Edits to a minibinder against UPF0102 protein FJZ97_07270

The target is UPF0102 protein FJZ97_07270 from Chloroflexota.

Target sequence: MSPPSLGAWGEARAREHLLAQGYTLLASNWRCREGELDLVAEIEGTLVFVEVKTRRSTAYGRPEEAISARKARHLVQAALSYLEASQVADRDWRVDVIAITAARGPRLVQLEHFVDALHGERA

Starting binder sequence: SPLVDAMNALLDISIARAGLPRRARREGRSGREQRAVRRYVNERNRPTAKRYIELLKRRRELEAQ

In silico complex, binder last:
């Protein structure tokens, strides 16, 4: 059995965080033709699609918290596909980012949970 | 394809409405207040999202024939 990738390790840390914060986990690595969702969770009737970003702790790198326009498109496509597949089109939903910094080993250095990480284009 | 073009247009609108407007996003708000703003945004976006989902179902049906 191979050791998990850094990404898989980071997703495990994110799952632990969500459970500790009272979320219910509904899916991991959910895929459809249009895209993929790292984690799908629920809290207080809201579906939360979580993008997990994991980076090594080096002198020169930190995880980006922002979601690029291209990634946002894929995430929303996948989210809408999930809503259809799960027959919950009326459910409130949002996209969060969990950014994880890992040291060698790997070891958790920092976890930041950015709630509602998609930004509208205009006020 | 016309179906794909319609879906892309609806997706662009859904993305624009999926994020919180800058004005609606305020530091220091409680989780309850944030959820209320999110609910308002989702209600305004819901008709577009439903239409996208309808077209997605149609595309899947055509592909399964």
């Amino acid at each position: 059995m191979s050791p998990p990738s850094l990404g898989a390790w980071g997703e495990a840390r994110a799952r632990e965080h969500l459970l500790a914060q009272g979320y219910t986990l509904l899916a991991s690595n959910w895929r459809c033709r249009e895209g993929e969702l790292d984690l799908v969770a629920e809290i207080e009737g809201t579906l939360v699609f979580v993008e997990v970003k994991t980076r090594r702790s080096t002198a020169y790198g930190r995880p980006e918290e922002a979601i690029s326009a291209r990634k946002a498109r894929h995430l929303v496509q996948a989210a809408l596909s999930y809503l259809e597949a799960s027959q919950v089109a009326d459910r409130d939903w949002r996209v969060d980012v969990i950014a994880i910094t890992a040291a060698r080993g790997p070891r958790l250095v920092q976890l930041e949970h950015f709630v509602d990480a998609l930004h509208g284009e205009r006020a | 394809s016309p179906l794909v073009d319609a879906m892309n247009a609806l997706l662009d609108i859904s993305i624009a409405r999926a994020g919180l407007p800058r004005r609606a996003r305020r530091e220091g708000r409680s989780g309850r207040e944030q959820r209320a703003v999110r609910r308002y945004v989702n209600e305004r976006n819901r008709p577009t999202a439903k239409r996208y989902i309808e077209l997605l179902k149609r595309r899947r049906e055509l592909e399964a024939q």

All structures and outcomes here are computed rather than measured, with each effect judged by comparing the predicted interfaces of two designs.

Binder P47, in helix 2, has no steady contact with the target. What does P47->E do?

Prediction: The edit is predicted to stabilize the complex, and this mutant becomes the current lead. The glutamate makes no lasting contact either, but the pose shifts: binder R46 settles against target R91, while binder I15 leaves target R73. Removing a proline may let the helix take a more favorable shape.

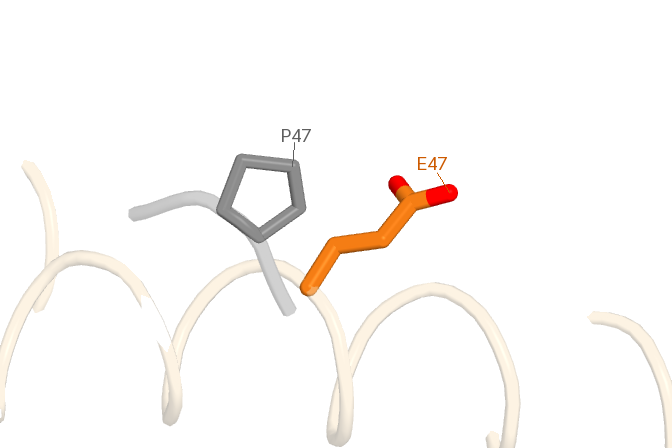
P47->E, with the old side chain gray and the new one orange; target residues, blue in other close-ups, are too distant to appear. In every panel, a dashed line is a polar contact in that particular model; the description keeps to bonds found in a majority of the models.

Binder Y52, in helix 2, rests against target L80. How does the smaller side chain of Y52->V fare?

Prediction: Predicted affinity is about the same, so the edit is not kept. Valine still meets target L80. In a shifted pose, binder M7 reaches target V76 and binder L10 reaches target L80 and W93, while binder L11, D12 and I15 lose contacts with target Q77, R73 and A72, respectively. These changes may offset one another.

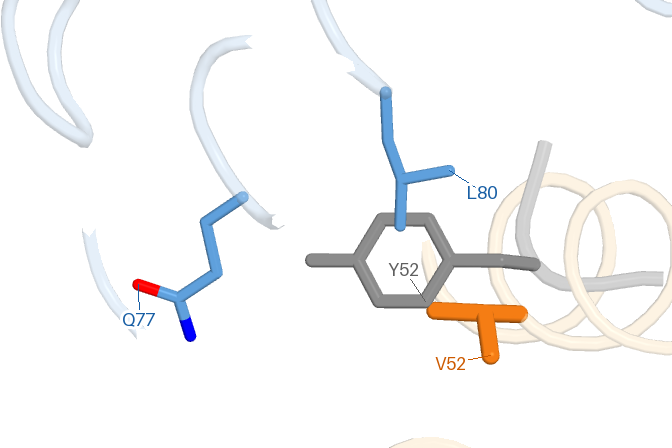
Y52->V beside target Q77 and L80.

In helix 1, binder L20 lies against target H119. What follows from trimming it with L20->A?

Prediction: The modelled complex is about as stable as before, and the current lead stays. Alanine has no consistent partner on the target, suggesting that the leucine contact contributes little.

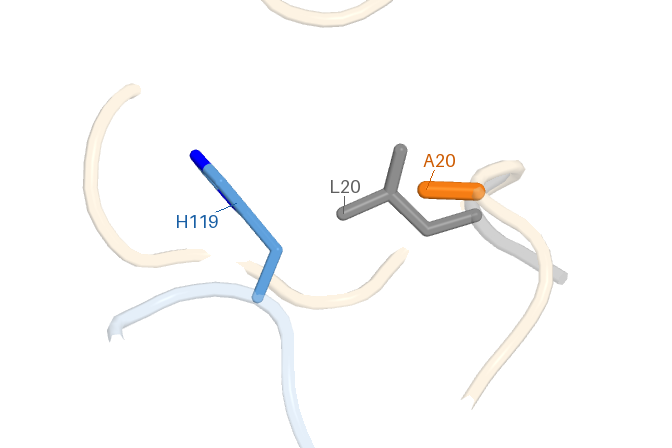
L20->A near target H119.

Binder R46, in helix 2, lies along target loop residues D90, R91 and D92 and forms a salt bridge with that D92. What happens with R46->D?

Prediction: Predicted affinity decreases sharply, and arginine is retained. The mutant cannot be placed reliably on the target, so its contacts are unknown. A short, negative side chain probably gives up the salt bridge and packing while being repelled by the loop's aspartates.

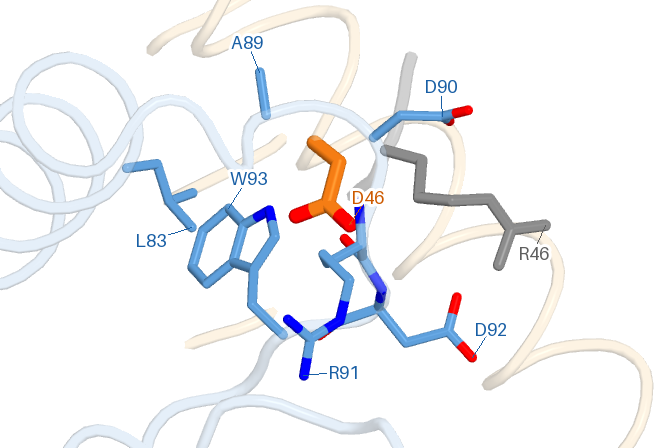
R46->D laid onto the earlier design's pose, with target L83 and A89 through W93.

Binder L11, in helix 1, sits against R73, V76 and Q77 on a target helix. What is the effect of L11->M?

Prediction: This edit is predicted to destabilize the complex and is dropped. Methionine keeps the same partners and adds target L80, so the contacts alone do not explain the result. Branched leucine may fit better, or the more flexible methionine may cost more to hold in place.

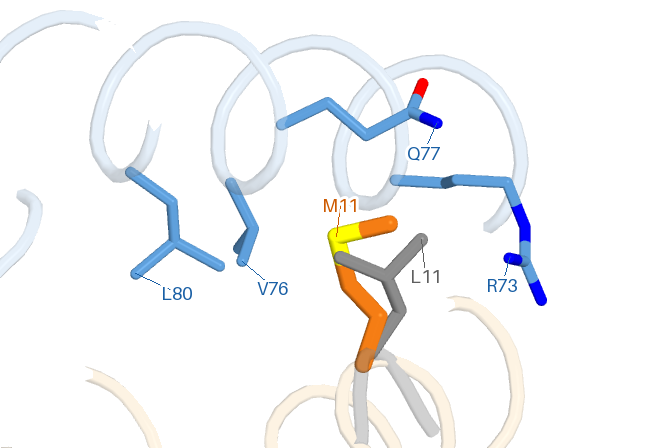
L11->M among target R73, V76, Q77 and L80.

Binder L20 still touches target H119. Does introducing a charge with L20->R matter?

Prediction: There is little change in predicted affinity, and leucine stays. Arginine lies against target H119 and hydrogen bonds to its backbone, and binder R38 is no longer close to the similarly charged target R94. With alanine also tolerated, position 20 appears to have little influence.

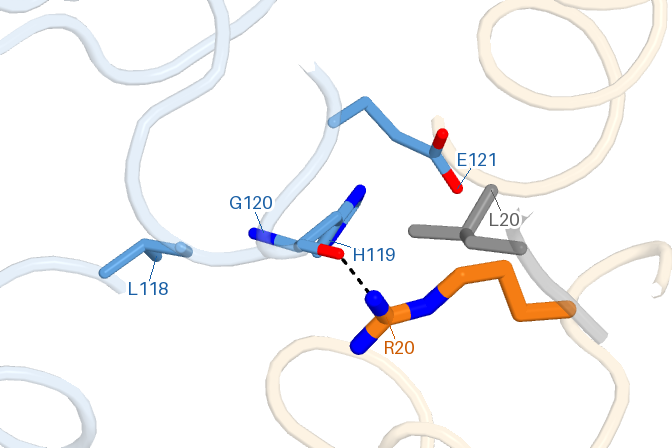
L20->R alongside target L118, H119, G120 and E121.

Binder R60, late in helix 2, forms a salt bridge with target E84. How does the complex respond to R60->F?

Prediction: Its computed stability holds level, and the edit is not adopted. Phenylalanine finds no steady partner, binder L56 loses touch with target E84, and binder R38 moves away from the positive target R94. The bridge may be worth little, as is common for charge pairs exposed to water.

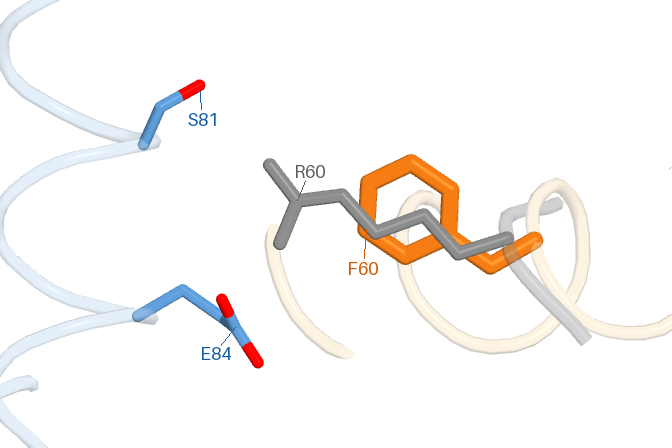
R60->F near target S81 and E84.

Binder P21, in helix 1, makes no persistent contact with the target. What comes of P21->V?

Prediction: Predicted affinity increases greatly, making this mutant, which also carries E47, the current lead. Valine packs against target D116, binder A18 reaches target L118, and binder I15 regains target R73, although binder N45 and A49 let go of target W93. Replacing proline may relax helix 1 and seat it better, so the benefit could come from the backbone as well as the new side chain.

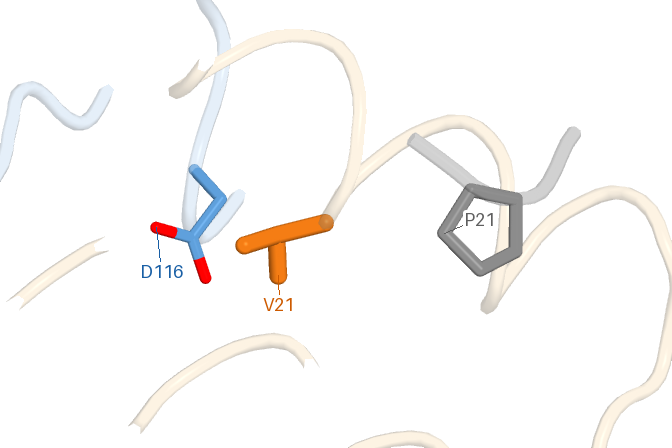
P21->V beside target D116, with the old binder laid onto the new pose.

Binder R25, in helix 1, donates a hydrogen bond to the backbone of target V115. What does R25->Y change?

Prediction: The mutant roughly matches the current lead in predicted affinity and is set aside. Tyrosine makes no sustained contact, and binder K57 parts from target E84. The hydrogen bond seems dispensable.

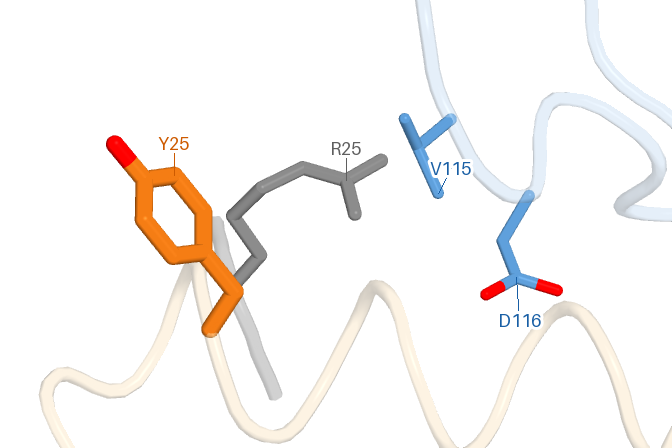
R25->Y with target V115 and D116.

Binder A18, in helix 1, touches target L118. What is expected when A18->M lengthens the side chain?

Prediction: Methionine is predicted to stabilize the complex, and it joins V21 and E47 in the current lead. It keeps the contact with target L118 and extends to W93 and R94 on a target strand. The long, nonpolar side chain probably covers surface that alanine cannot reach.

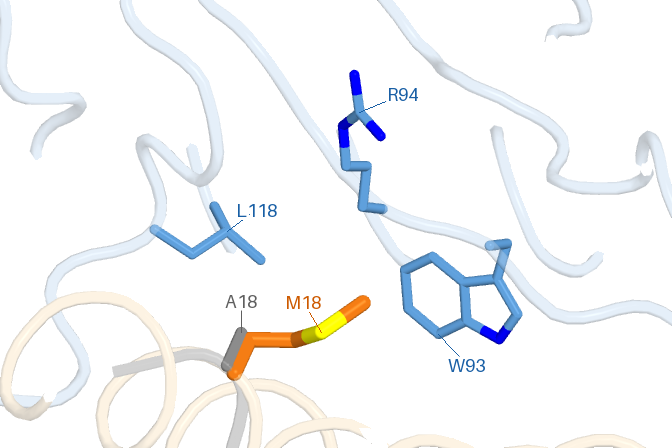
A18->M among target W93, R94 and L118.

In this lead, binder R25 bonds to the backbone of target V115 and also packs and forms a salt bridge with target D116. What if R25->G removes the side chain?

Prediction: Predicted affinity hardly moves, and the lead is unchanged. Glycine loses those interactions, while binder I15 gains target G120 and binder L11 loses target R73. Together with the tyrosine mutant, this suggests that even a well-connected residue can add little overall.

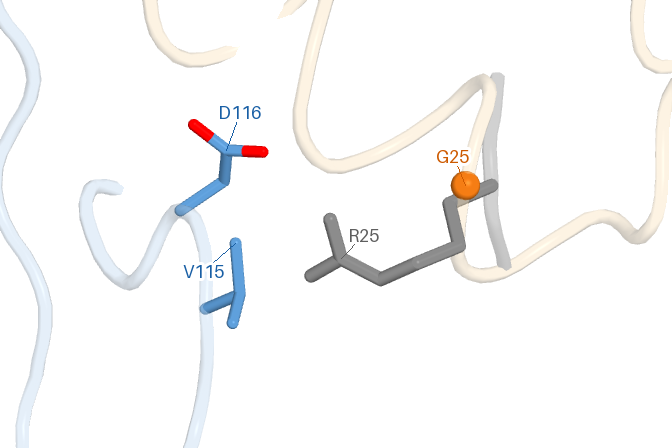
R25->G next to target V115 and D116.

Binder R22, in helix 1, pairs with the charge of target E65 and leans on target A117 and H119. Where does R22->N leave the design?

Prediction: It stays about level in modelled stability, so arginine remains. Asparagine hydrogen bonds to the backbone of target D116 and touches target L118 and H119. These contacts may make up for the lost salt bridge.

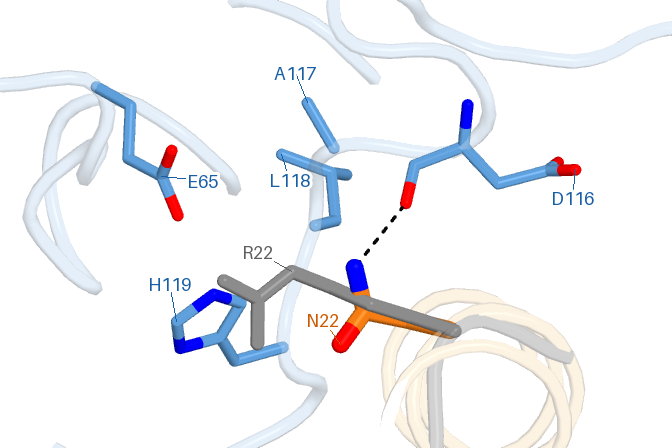
R22->N with target E65 and D116 through H119.

Binder D12, in helix 1, makes a salt bridge with target R73. How does the aromatic replacement D12->Y compare?

Prediction: No clear change in affinity is predicted, and the edit is not carried forward. Tyrosine lies against target R73, while binder I15 trades that residue for target G120. Packing may substitute for the charge pair, or the pair may matter little.

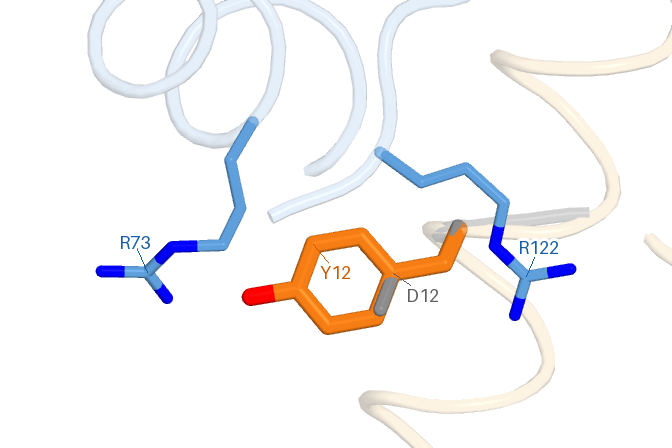
D12->Y near target R73 and R122.

What about D12->E, which lengthens the same binder residue but keeps the charge that pairs with target R73?

Prediction: Predicted affinity is essentially unchanged, and aspartate stays. Glutamate only grazes target R73, which supports the idea that this salt bridge is not essential.

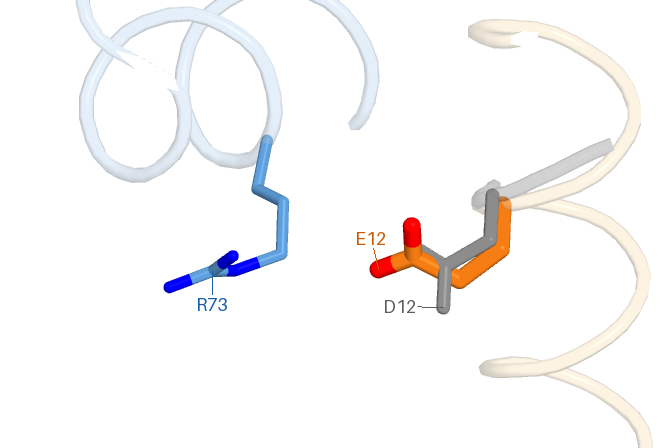
D12->E beside target R73.

Binder R26, in helix 1, forms a salt bridge with target E65. What results from R26->H?

Prediction: The complex is expected to be about equally stable, and the current lead stands. Histidine, shorter and mostly uncharged, makes only marginal contact with target E65, so this bridge also seems to contribute little.

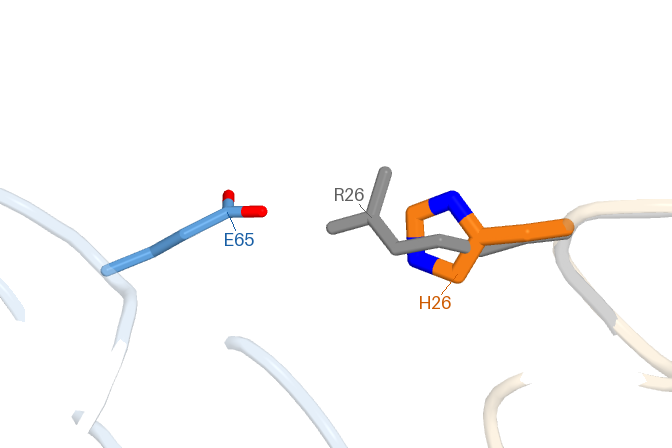
R26->H near target E65.

Near the end of helix 2, binder E63 pairs with the opposite charge of target R33. What does the reversal E63->K do?

Prediction: It leaves predicted affinity much as it was and is not kept. Lysine has no stable contact, and the bridge between binder R59 and target E34 also disappears. This end of the helix is probably peripheral, with room for lysine to turn toward water.

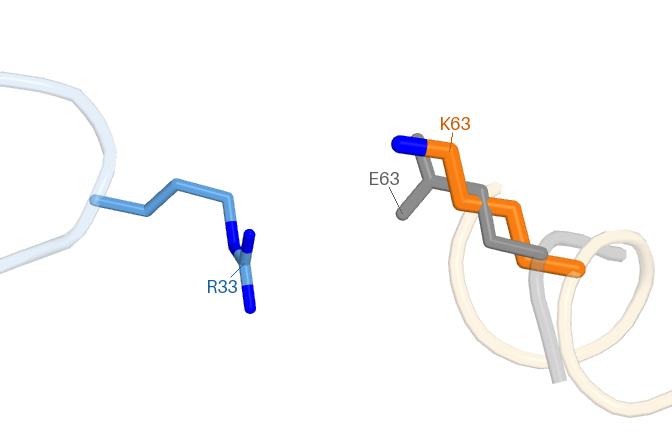
E63->K with target R33.

Binder I53, in helix 2, nestles against target L83, E84 and A89. How does the polar replacement I53->N fare?

Prediction: Predicted affinity decreases, so isoleucine is retained. Asparagine hydrogen bonds to the backbone of target L80 and still touches target E84, but loses the other partners. Binder L11 and K57 also part from target R73 and E84, respectively. The hydrogen bond probably cannot repay the lost nonpolar packing.

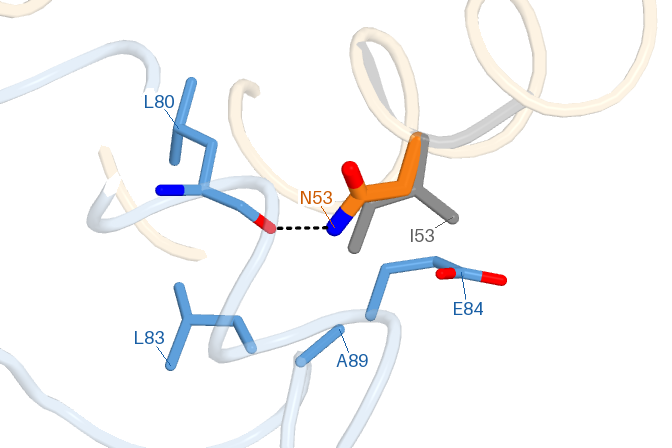
I53->N among target L80, L83, E84 and A89.

Binder Y52 still rests on target L80. What is the outcome of Y52->L?

Prediction: Modelled stability is about the same, and tyrosine stays. Leucine maintains the contact, while binder I53 shifts from target L83 to L80 amid other rearrangements. Since valine is also tolerated in an earlier lead, the ring and hydroxyl appear unnecessary.

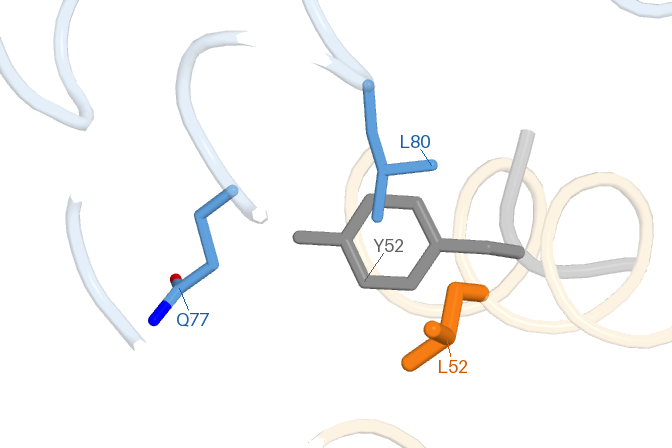
Y52->L beside target Q77 and L80.

The best design overall is A18->M/P21->V/P47->E, with a confidently modelled interface and a large increase in predicted affinity over the start.

Final binder sequence: SPLVDAMNALLDISIARMGLVRRARREGRSGREQRAVRRYVNERNRETAKRYIELLKRRRELEAQ

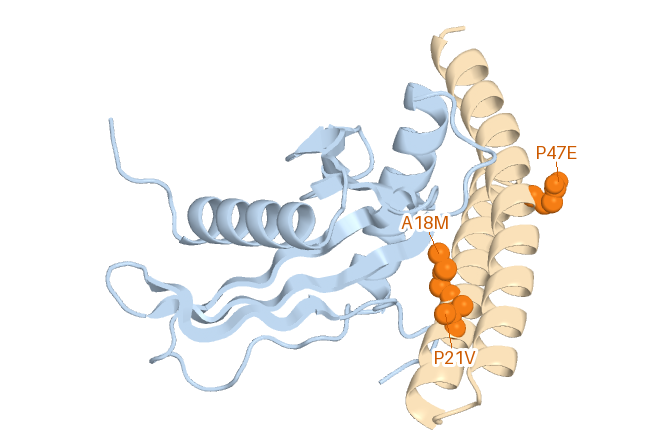
The final complex, with the target pale blue, the binder pale orange and the side chains of A18->M/P21->V/P47->E as orange spheres.

Against this target, the predictions favor well-fitted nonpolar side chains: leucine at binder position 11 against target R73, V76 and Q77, methionine at 18 against target W93, R94 and L118, and isoleucine at 53 against target L83, E84 and A89. They also favor arginine at binder position 46, facing target D90 and D92. Both helices appear to benefit from losing a proline, with valine at 21 touching target D116 and glutamate at 47 seemingly acting indirectly.

The predictions argue against aspartate at binder position 46 above all, and also against polar asparagine at 53 and methionine at 11. Binder positions 12, 20, 22, 25, 26, 52, 60 and 63 tolerate the edits tried one at a time, even where a salt bridge is lost, so a contact alone is weak evidence that a residue supports predicted affinity.